The binder covered one face of a helix, together with the nearby C-terminal end, of a putative pterin-4-alpha-carbinolamine dehydratase from the Terrabacteria group. This surface mixed charged and amide side chains with small hydrophobic patches. The structures and binding effects described here are plausible, but all were computed and none measured.

Target: MALLTPEEIRARLTALPDWHLAADGIRKTYSFPDFRKAINFVNAVADIAEARQHHPEIAIRYNKVTLTSLSHDVGQVTERDLELAEQLEQIPL

Starting nanobody: QVQLQESGGGLVQPGGSLRLSCAASGSISSFILVGWYRQPPGKQREWVATIFSSGDTNYADSVKGRFAISRDNAKNTVYLQMNDLKPEDTAVYYCNALGKGRTSWGQGTQVTVSS

In silico complex, binder last:
Amino acid sequence: MALLTPEEIRARLTALPDWHLAADGIRKTYSFPDFRKAINFVNAVADIAEARQHHPEIAIRYNKVTLTSLSHDVGQVTERDLELAEQLEQIPL
Amino acid sequence: QVQLQESGGGLVQPGGSLRLSCAASGSISSFILVGWYRQPPGKQREWVATIFSSGDTNYADSVKGRFAISRDNAKNTVYLQMNDLKPEDTAVYYCNALGKGRTSWGQGTQVTVSS
């Protein structure tokens, strides 16, 4: 797995609306009209993450869901994190 | 790999109704969601409606109150009931399903609402 520089990561993130590079991975916060719709999204995220065997940190605060992805075996953001984010952006809401 | 096939498109007058079907070929054992999209002439594909495995549904604002998405587990089919159709609903309609981390698309069915 090729290591990515912060510049390469940020270039990839330009195609991923509202994803940004943080100290602990790539992150996006989603907002929903209500809690039930937030949970529907979380269940779709879980389905994708399990199939890919690569799981984000998921924080749920009522109608807001914050996803943070990092490759812990490498200790940095990798292609796996970016590919996960790309697929998650295709979840219809 | 599951294949999806849309059917039920056609020509309809404004104010009319049409029901689209999205049938899965092969096993549809664990879709987490199924959605309908449409591509109007000369425009980008846009989301229309989603049904989750829980039975919960979401709709685009442009179709709320006129369209209804539903699921028949026995027939392995998802439906889009379209009522009070308008010329702006003219598009190729596609179904899409997410399950086991894989996204599947149908081939599309044409809906034409003639003025």

Numbering runs sequentially along each chain, with no antibody scheme applied. Each mutant was built on the best design so far, the incumbent, and compared with it.

## Mutant 1: I32V, L33Y, L98W

In the binder's CDR1, I32 lay against target N43, A44 and D47, and L33 against P92. In CDR3, L98 touched target I48. There was reason to expect that I32V, L33Y and L98W together would weaken binding. The mutant could not be placed reliably on the target. Two aromatic rings may have been too much where leucines had fitted, though no edit was tested alone. The starting design stayed.

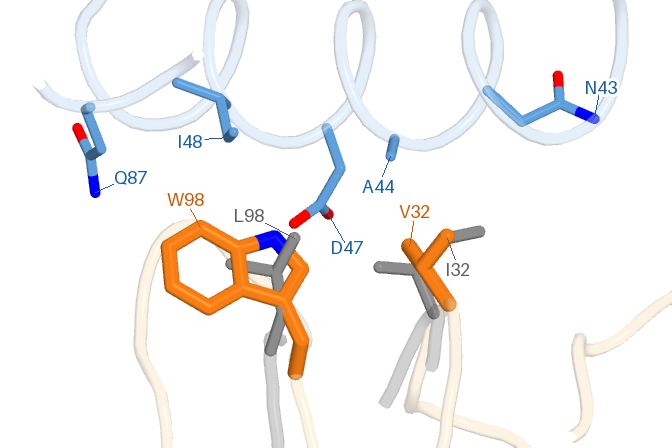
I32V and L98W near target A44, D47 and I48, with old side chains gray, new ones orange and target residues blue. Throughout, dashed lines are the polar contacts of just the one model drawn; the discussion ignores those that don't recur across predictions.

## Mutant 2: S54N, N58D

Both edits were in CDR2, where S54 only grazed target N40, and N58 leaned on and hydrogen-bonded to target K37. Against the incumbent, S54N with N58D likely won on predicted binding. N54 now hydrogen-bonded to N40, D58 kept the packing on K37 without the hydrogen bond, and binder D56 gained a salt bridge to target R36. The amide's longer reach and an extra negative charge beside two basic residues could both have helped. Both edits were carried forward.

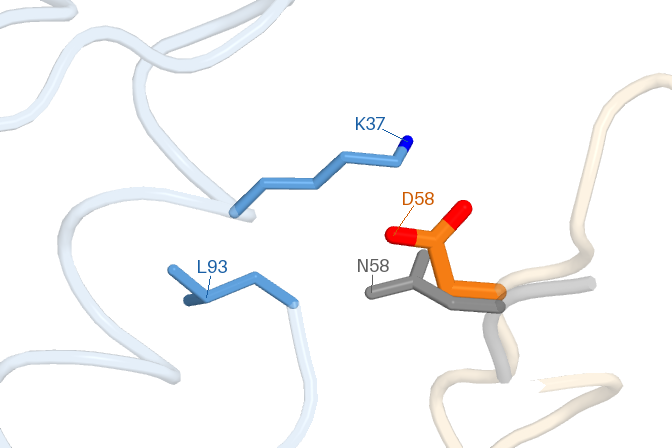
N58D with target K37 and L93.

## Mutant 3: F52L, D58V, G99R

In CDR2, F52 rested on target N40 and D58 on K37, while G99 in CDR3 brushed D47. With F52L, D58V and G99R, binding dropped sharply, per the model. No dependable complex emerged. Losing a flat ring, removing a charge that complemented K37 and crowding a glycine site were all possible causes. The edits were discarded.

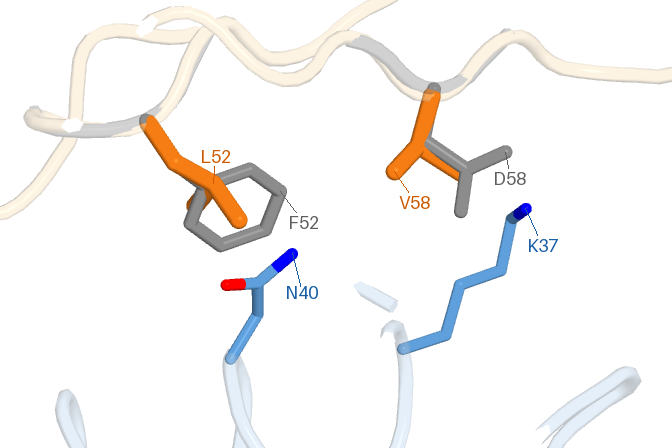
F52L and D58V laid onto the earlier design's pose, with target K37 and N40.

## Mutant 4: K100R, G101A

These CDR3 residues held the target through their backbone, K100 hydrogen-bonding to D47, and G101 to D47 and Q87. K100R and G101A were predicted to make the nanobody bind far worse, and its position on the target became uncertain. The edits look mild, but glycine can adopt backbone angles that alanine disfavors, so this particular arrangement of the loop may have been disturbed. Neither was kept.

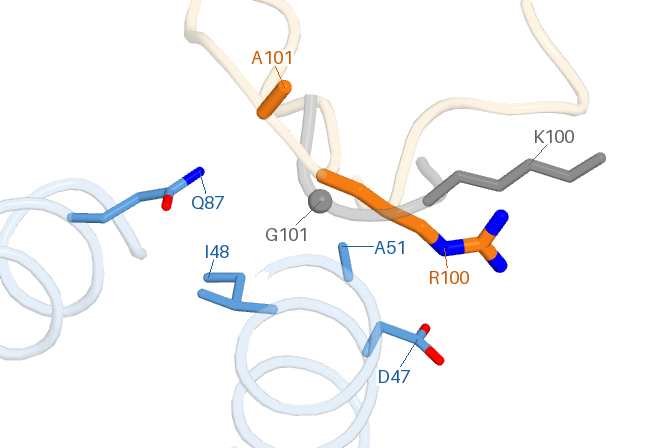
K100R and G101A beside target D47, I48, A51 and Q87.

## Mutant 5: L33K, N54Q, G101Y

This mutant touched all three loops: L33 sat on target P92, N54 hydrogen-bonded to N40, and the G101 backbone bonded to D47 and Q87. Honestly, the combination of L33K, N54Q and G101Y looked like a large step backward in the prediction. There was no trustworthy pose to inspect. A charged lysine seemed a poor partner for a proline ring, but the other edits could have contributed. The incumbent stood.

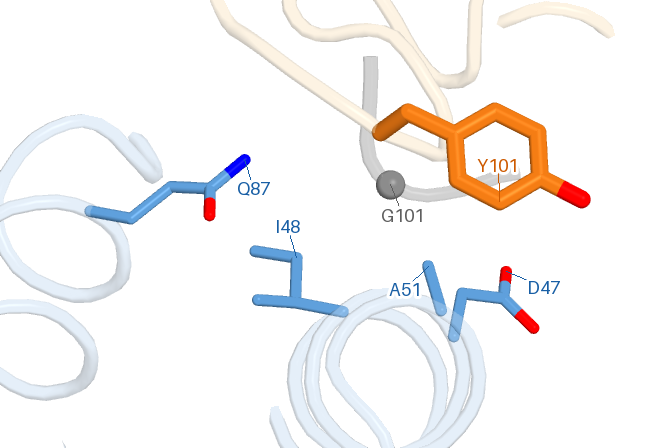
G101Y beside target D47, I48, A51 and Q87.

## Mutant 6: D56R, K100P

Binder D56 packed against target R36, formed a salt bridge with it and hydrogen-bonded to N40. K100 made its backbone bond to D47. The complex bearing D56R and K100P was predicted to be much looser than the incumbent's, and its geometry was unresolved. D56R brought a positive charge toward R36 and K37, which probably repelled it. Proline also has no backbone NH to donate, and the two effects could not be separated. The pair was dropped.

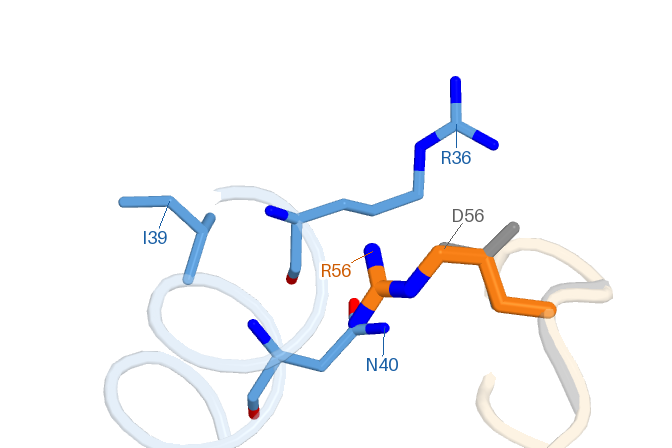
D56R laid onto the earlier design's pose, with target R36, I39 and N40.

## Mutant 7: L98K, G101K

In CDR3, L98 covered target I48, and G101 made backbone bonds to D47 and Q87. There was reason to expect much weaker binding from L98K with G101K. The model found no convincing way to dock it. Although target D47 was close, two lysines may have been costly to bury beside the nonpolar I48. The incumbent was unchanged.

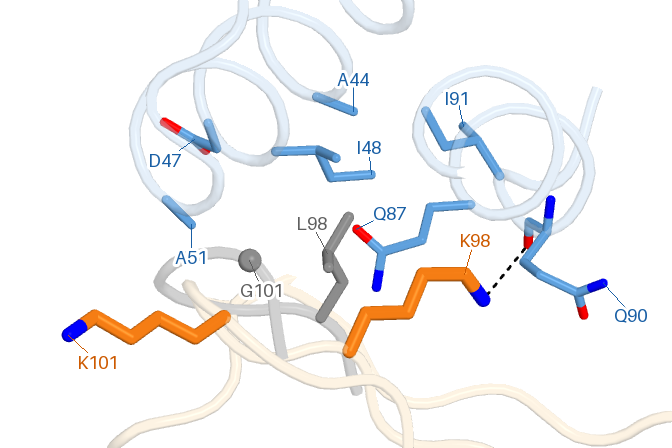
L98K and G101K with target D47, I48, Q87 and their neighbors.

## Mutant 8: L33G, L98F

The binder's two leucines made hydrophobic contacts, L33 with target P92 and L98 with I48. Against the incumbent, L33G with L98F likely lost by a wide margin on predicted binding. No binding mode could be trusted. Glycine removed the side chain that met P92, and phenylalanine, like tryptophan earlier, may have been the wrong shape for position 98. Both leucines stayed.

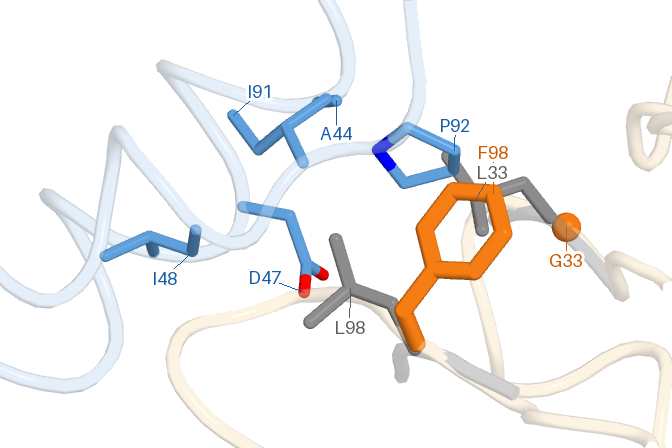
L98F and L33G laid onto the earlier design's pose, with target I48, I91 and P92.

## Mutant 9: I32V, K100P, G101F

Binder I32 lay on target N43, A44 and D47, while the backbone of K100 and G101 bonded to D47, with G101 also reaching Q87. With I32V, K100P and G101F, binding rose greatly, per the model.

V32 now sat on A44, D47 and I48. P100 packed on target A51 and made a backbone hydrogen bond to R52, and F101 lay against both. Binder L98 picked up target Q90 and I91, and binder T50 met P92. In exchange, N54 lost its bond to N40, and D56 its packing and salt bridge with R36.

The grip had moved along the helix. Proline may have set the loop so that the phenyl ring could cover A51 and the aliphatic stem of R52. I32V and K100P had each appeared in a losing mutant, so context evidently mattered, and no single edit could claim the gain. All three entered the incumbent.

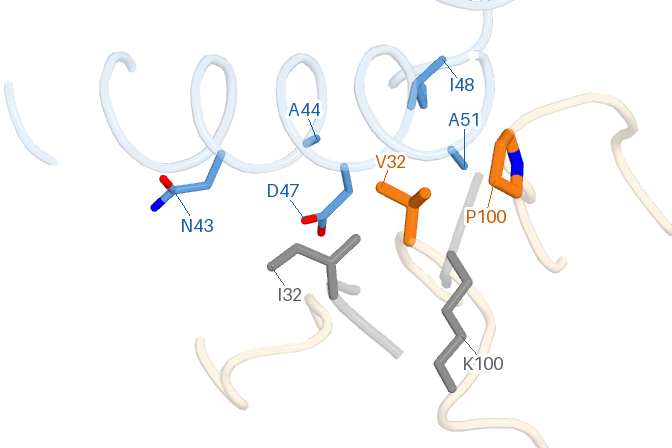
I32V and K100P along target N43, A44, D47, I48 and A51.

## Mutant 10: V32L, D58S, L98V

Binder V32 touched target A44, D47 and I48, D58 now formed a salt bridge with K37, and L98 rested on Q90 and I91. V32L, D58S and L98V were predicted to make the nanobody bind worse. L32 lost A44, S58 held no lasting contact, and V98 kept only Q90. Binder L33 slid from P92 to I91. Poorer hydrophobic fit and the missing charge pair probably shared the blame. None was retained.

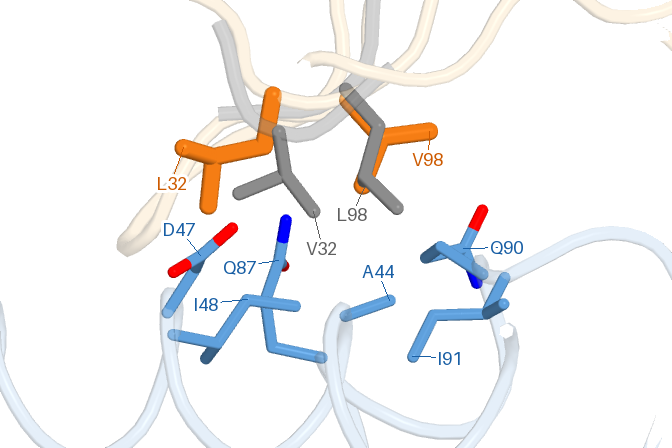
V32L and L98V with target A44, I48, Q90 and I91.

## Mutant 11: G99A, F101N

In CDR3, the G99 backbone hydrogen-bonded to target Q87, and F101 covered A51 and R52. Honestly, the mutant with G99A and F101N looked like a step backward in the model. A99 preserved the backbone bond, and N101 hydrogen-bonded to R52 but gave up the ring's packing. Binder P100 added a backbone bond to Q87, and D58 packed on K37. Exposed hydrogen bonds compete with water, and these probably did not repay the lost nonpolar cover. The incumbent held.

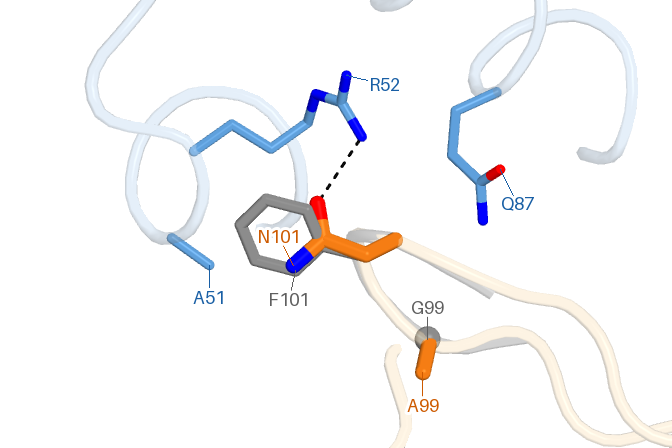
F101N and G99A with target A51, R52 and Q87.

## Mutant 12: S53R, D56E

In CDR2, S53 hydrogen-bonded to target D47, while D56 by now only skimmed R36 and N40. The complex bearing S53R and D56E was predicted to be tighter than the incumbent's. R53 formed a salt bridge with D47, binder F52 gained contact with A44, and E56 merely grazed N40. The new charge pair was the likelier cause, though it was not isolated. Both edits were carried forward.

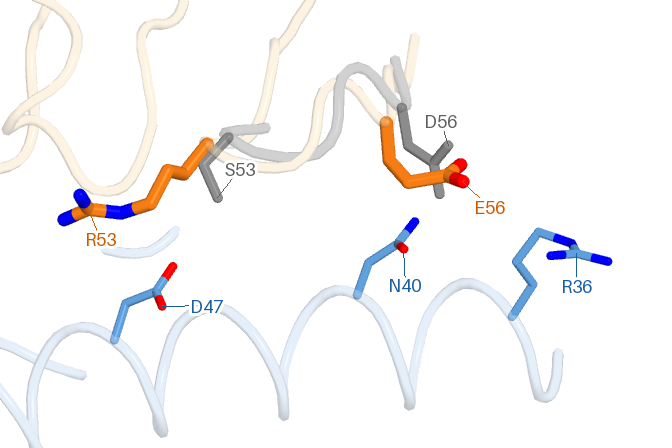
D56E and S53R with target R36, N40 and D47.

## Mutant 13: L98S, F101Q

Binder L98 lay across target Q87, Q90 and I91, and F101 across A51 and R52. There was reason to expect that L98S with F101Q would make binding far weaker. The mutant had no well-defined position on the target. Making both of these hydrophobic CDR3 side chains polar probably removed much of the loop's hold. The edits were set aside.

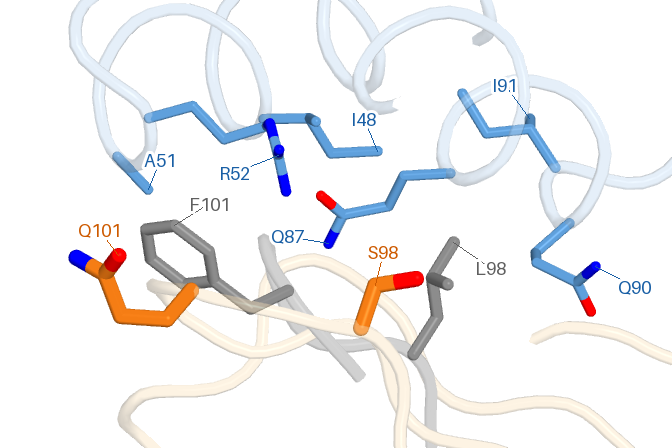
L98S and F101Q with target A51, R52, Q87, Q90 and I91.

## Mutant 14: V32W, L33T

In CDR1, V32 nestled against target A44, D47 and I48, and L33 against P92. Against the incumbent, V32W with L33T likely lost heavily on predicted binding. W32 touched D47 and A51 but no longer A44 or I48, while T33 still met P92. The indole was probably too large for the spot valine had filled, and threonine offered less nonpolar surface. Neither was adopted.

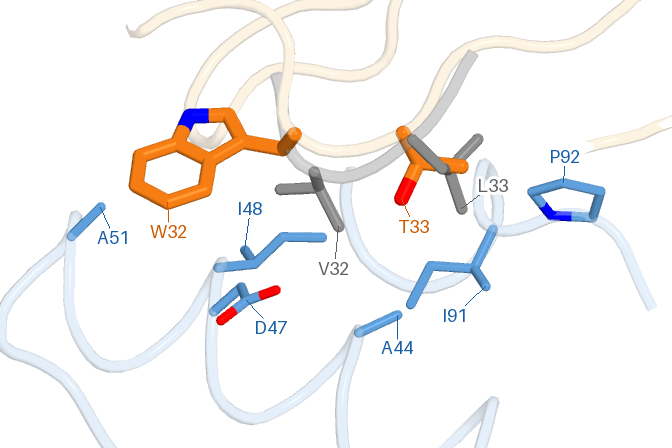
V32W and L33T with target A44, D47, I48, A51 and P92.

## Mutant 15: L98H, F101Y, T103N

In CDR3, L98 contacted target Q87, Q90 and I91, F101 contacted A51 and R52, and T103 lightly brushed Q87 and Q90. With L98H, F101Y and T103N, binding fell, per the model. H98 retained only Q90, and Y101 only R52. N103 hydrogen-bonded to Q87 and packed on Q90, but binder R102 lost its backbone bond to Q87. Polar gains again seemed not to cover lost packing on I91 and A51. The incumbent remained.

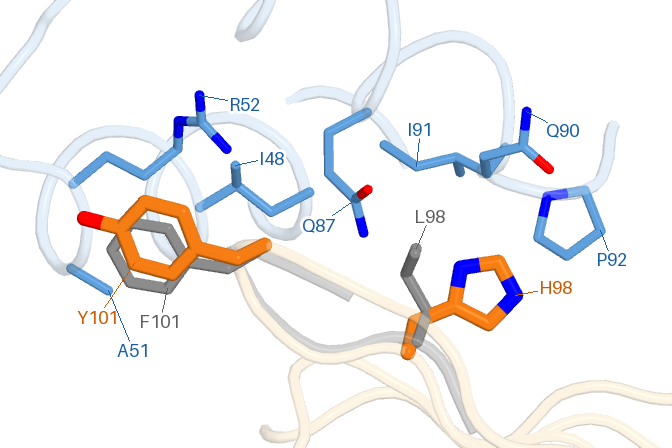
L98H and F101Y with target A51, R52, Q90 and I91.

## Mutant 16: D58N, T103E

Binder D58 packed against target K37 and formed a salt bridge with it, while T103 sat at the fringe of Q87 and Q90. D58N and T103E were predicted to leave binding about the same. The nanobody adopted a different pose, with N58 hydrogen-bonded to the backbone of target Q90 and E103 paired with R52. One salt bridge may have offset the loss of another, but the changed pose made that uncertain. The edits were not kept.

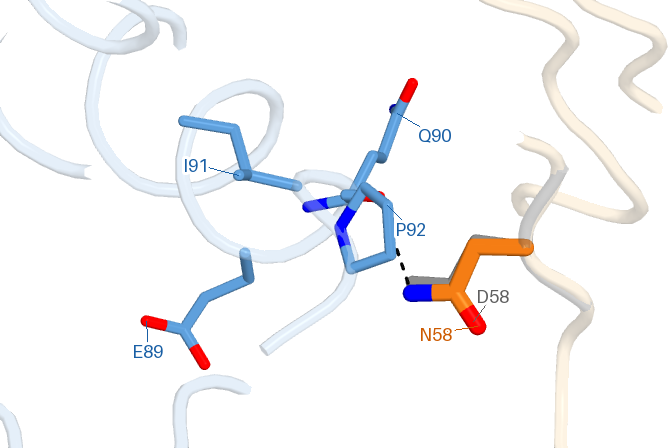
D58N with the old binder laid onto the new pose, beside target E89, Q90, I91 and P92.

## What the target wants

The best design was mutant 12, carrying I32V, S53R, S54N, D56E, N58D, K100P and G101F. It had a confidently modelled interface and was predicted to bind far better than the start.

Final sequence: QVQLQESGGGLVQPGGSLRLSCAASGSISSFVLVGWYRQPPGKQREWVATIFRNGETDYADSVKGRFAISRDNAKNTVYLQMNDLKPEDTAVYYCNALGPFRTSWGQGTQVTVSS

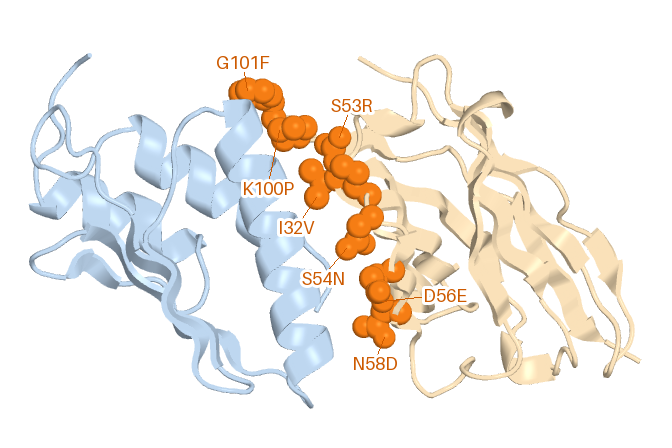
The whole final complex, with the target pale blue, the binder pale orange and side chains that differ from the start as orange spheres.

The predictions favored closely fitting hydrophobic side chains over the target's helices and tail. On the binder, that meant a compact V32 on target A44, D47 and I48, L98 on Q87, Q90 and I91, and P100 with F101 on A51 and R52. Binder L33, T50 and framework W47 surrounded target P92, and F52 covered N40 and A44.

Around this packing, they favored complementary charges, with binder R53 against target D47 and D58 against K37, although the latter could be given up in a different pose. The CDR3 backbone added hydrogen bonds from G99 and R102 to Q87, and from P100 to R52.

The predictions disfavored mutants with more bulk at binder position 32, any tested replacement for L33 or L98, polar substitutes for F101, or a positive charge at 56. Every edit came with others, so these are preferences inferred from combinations.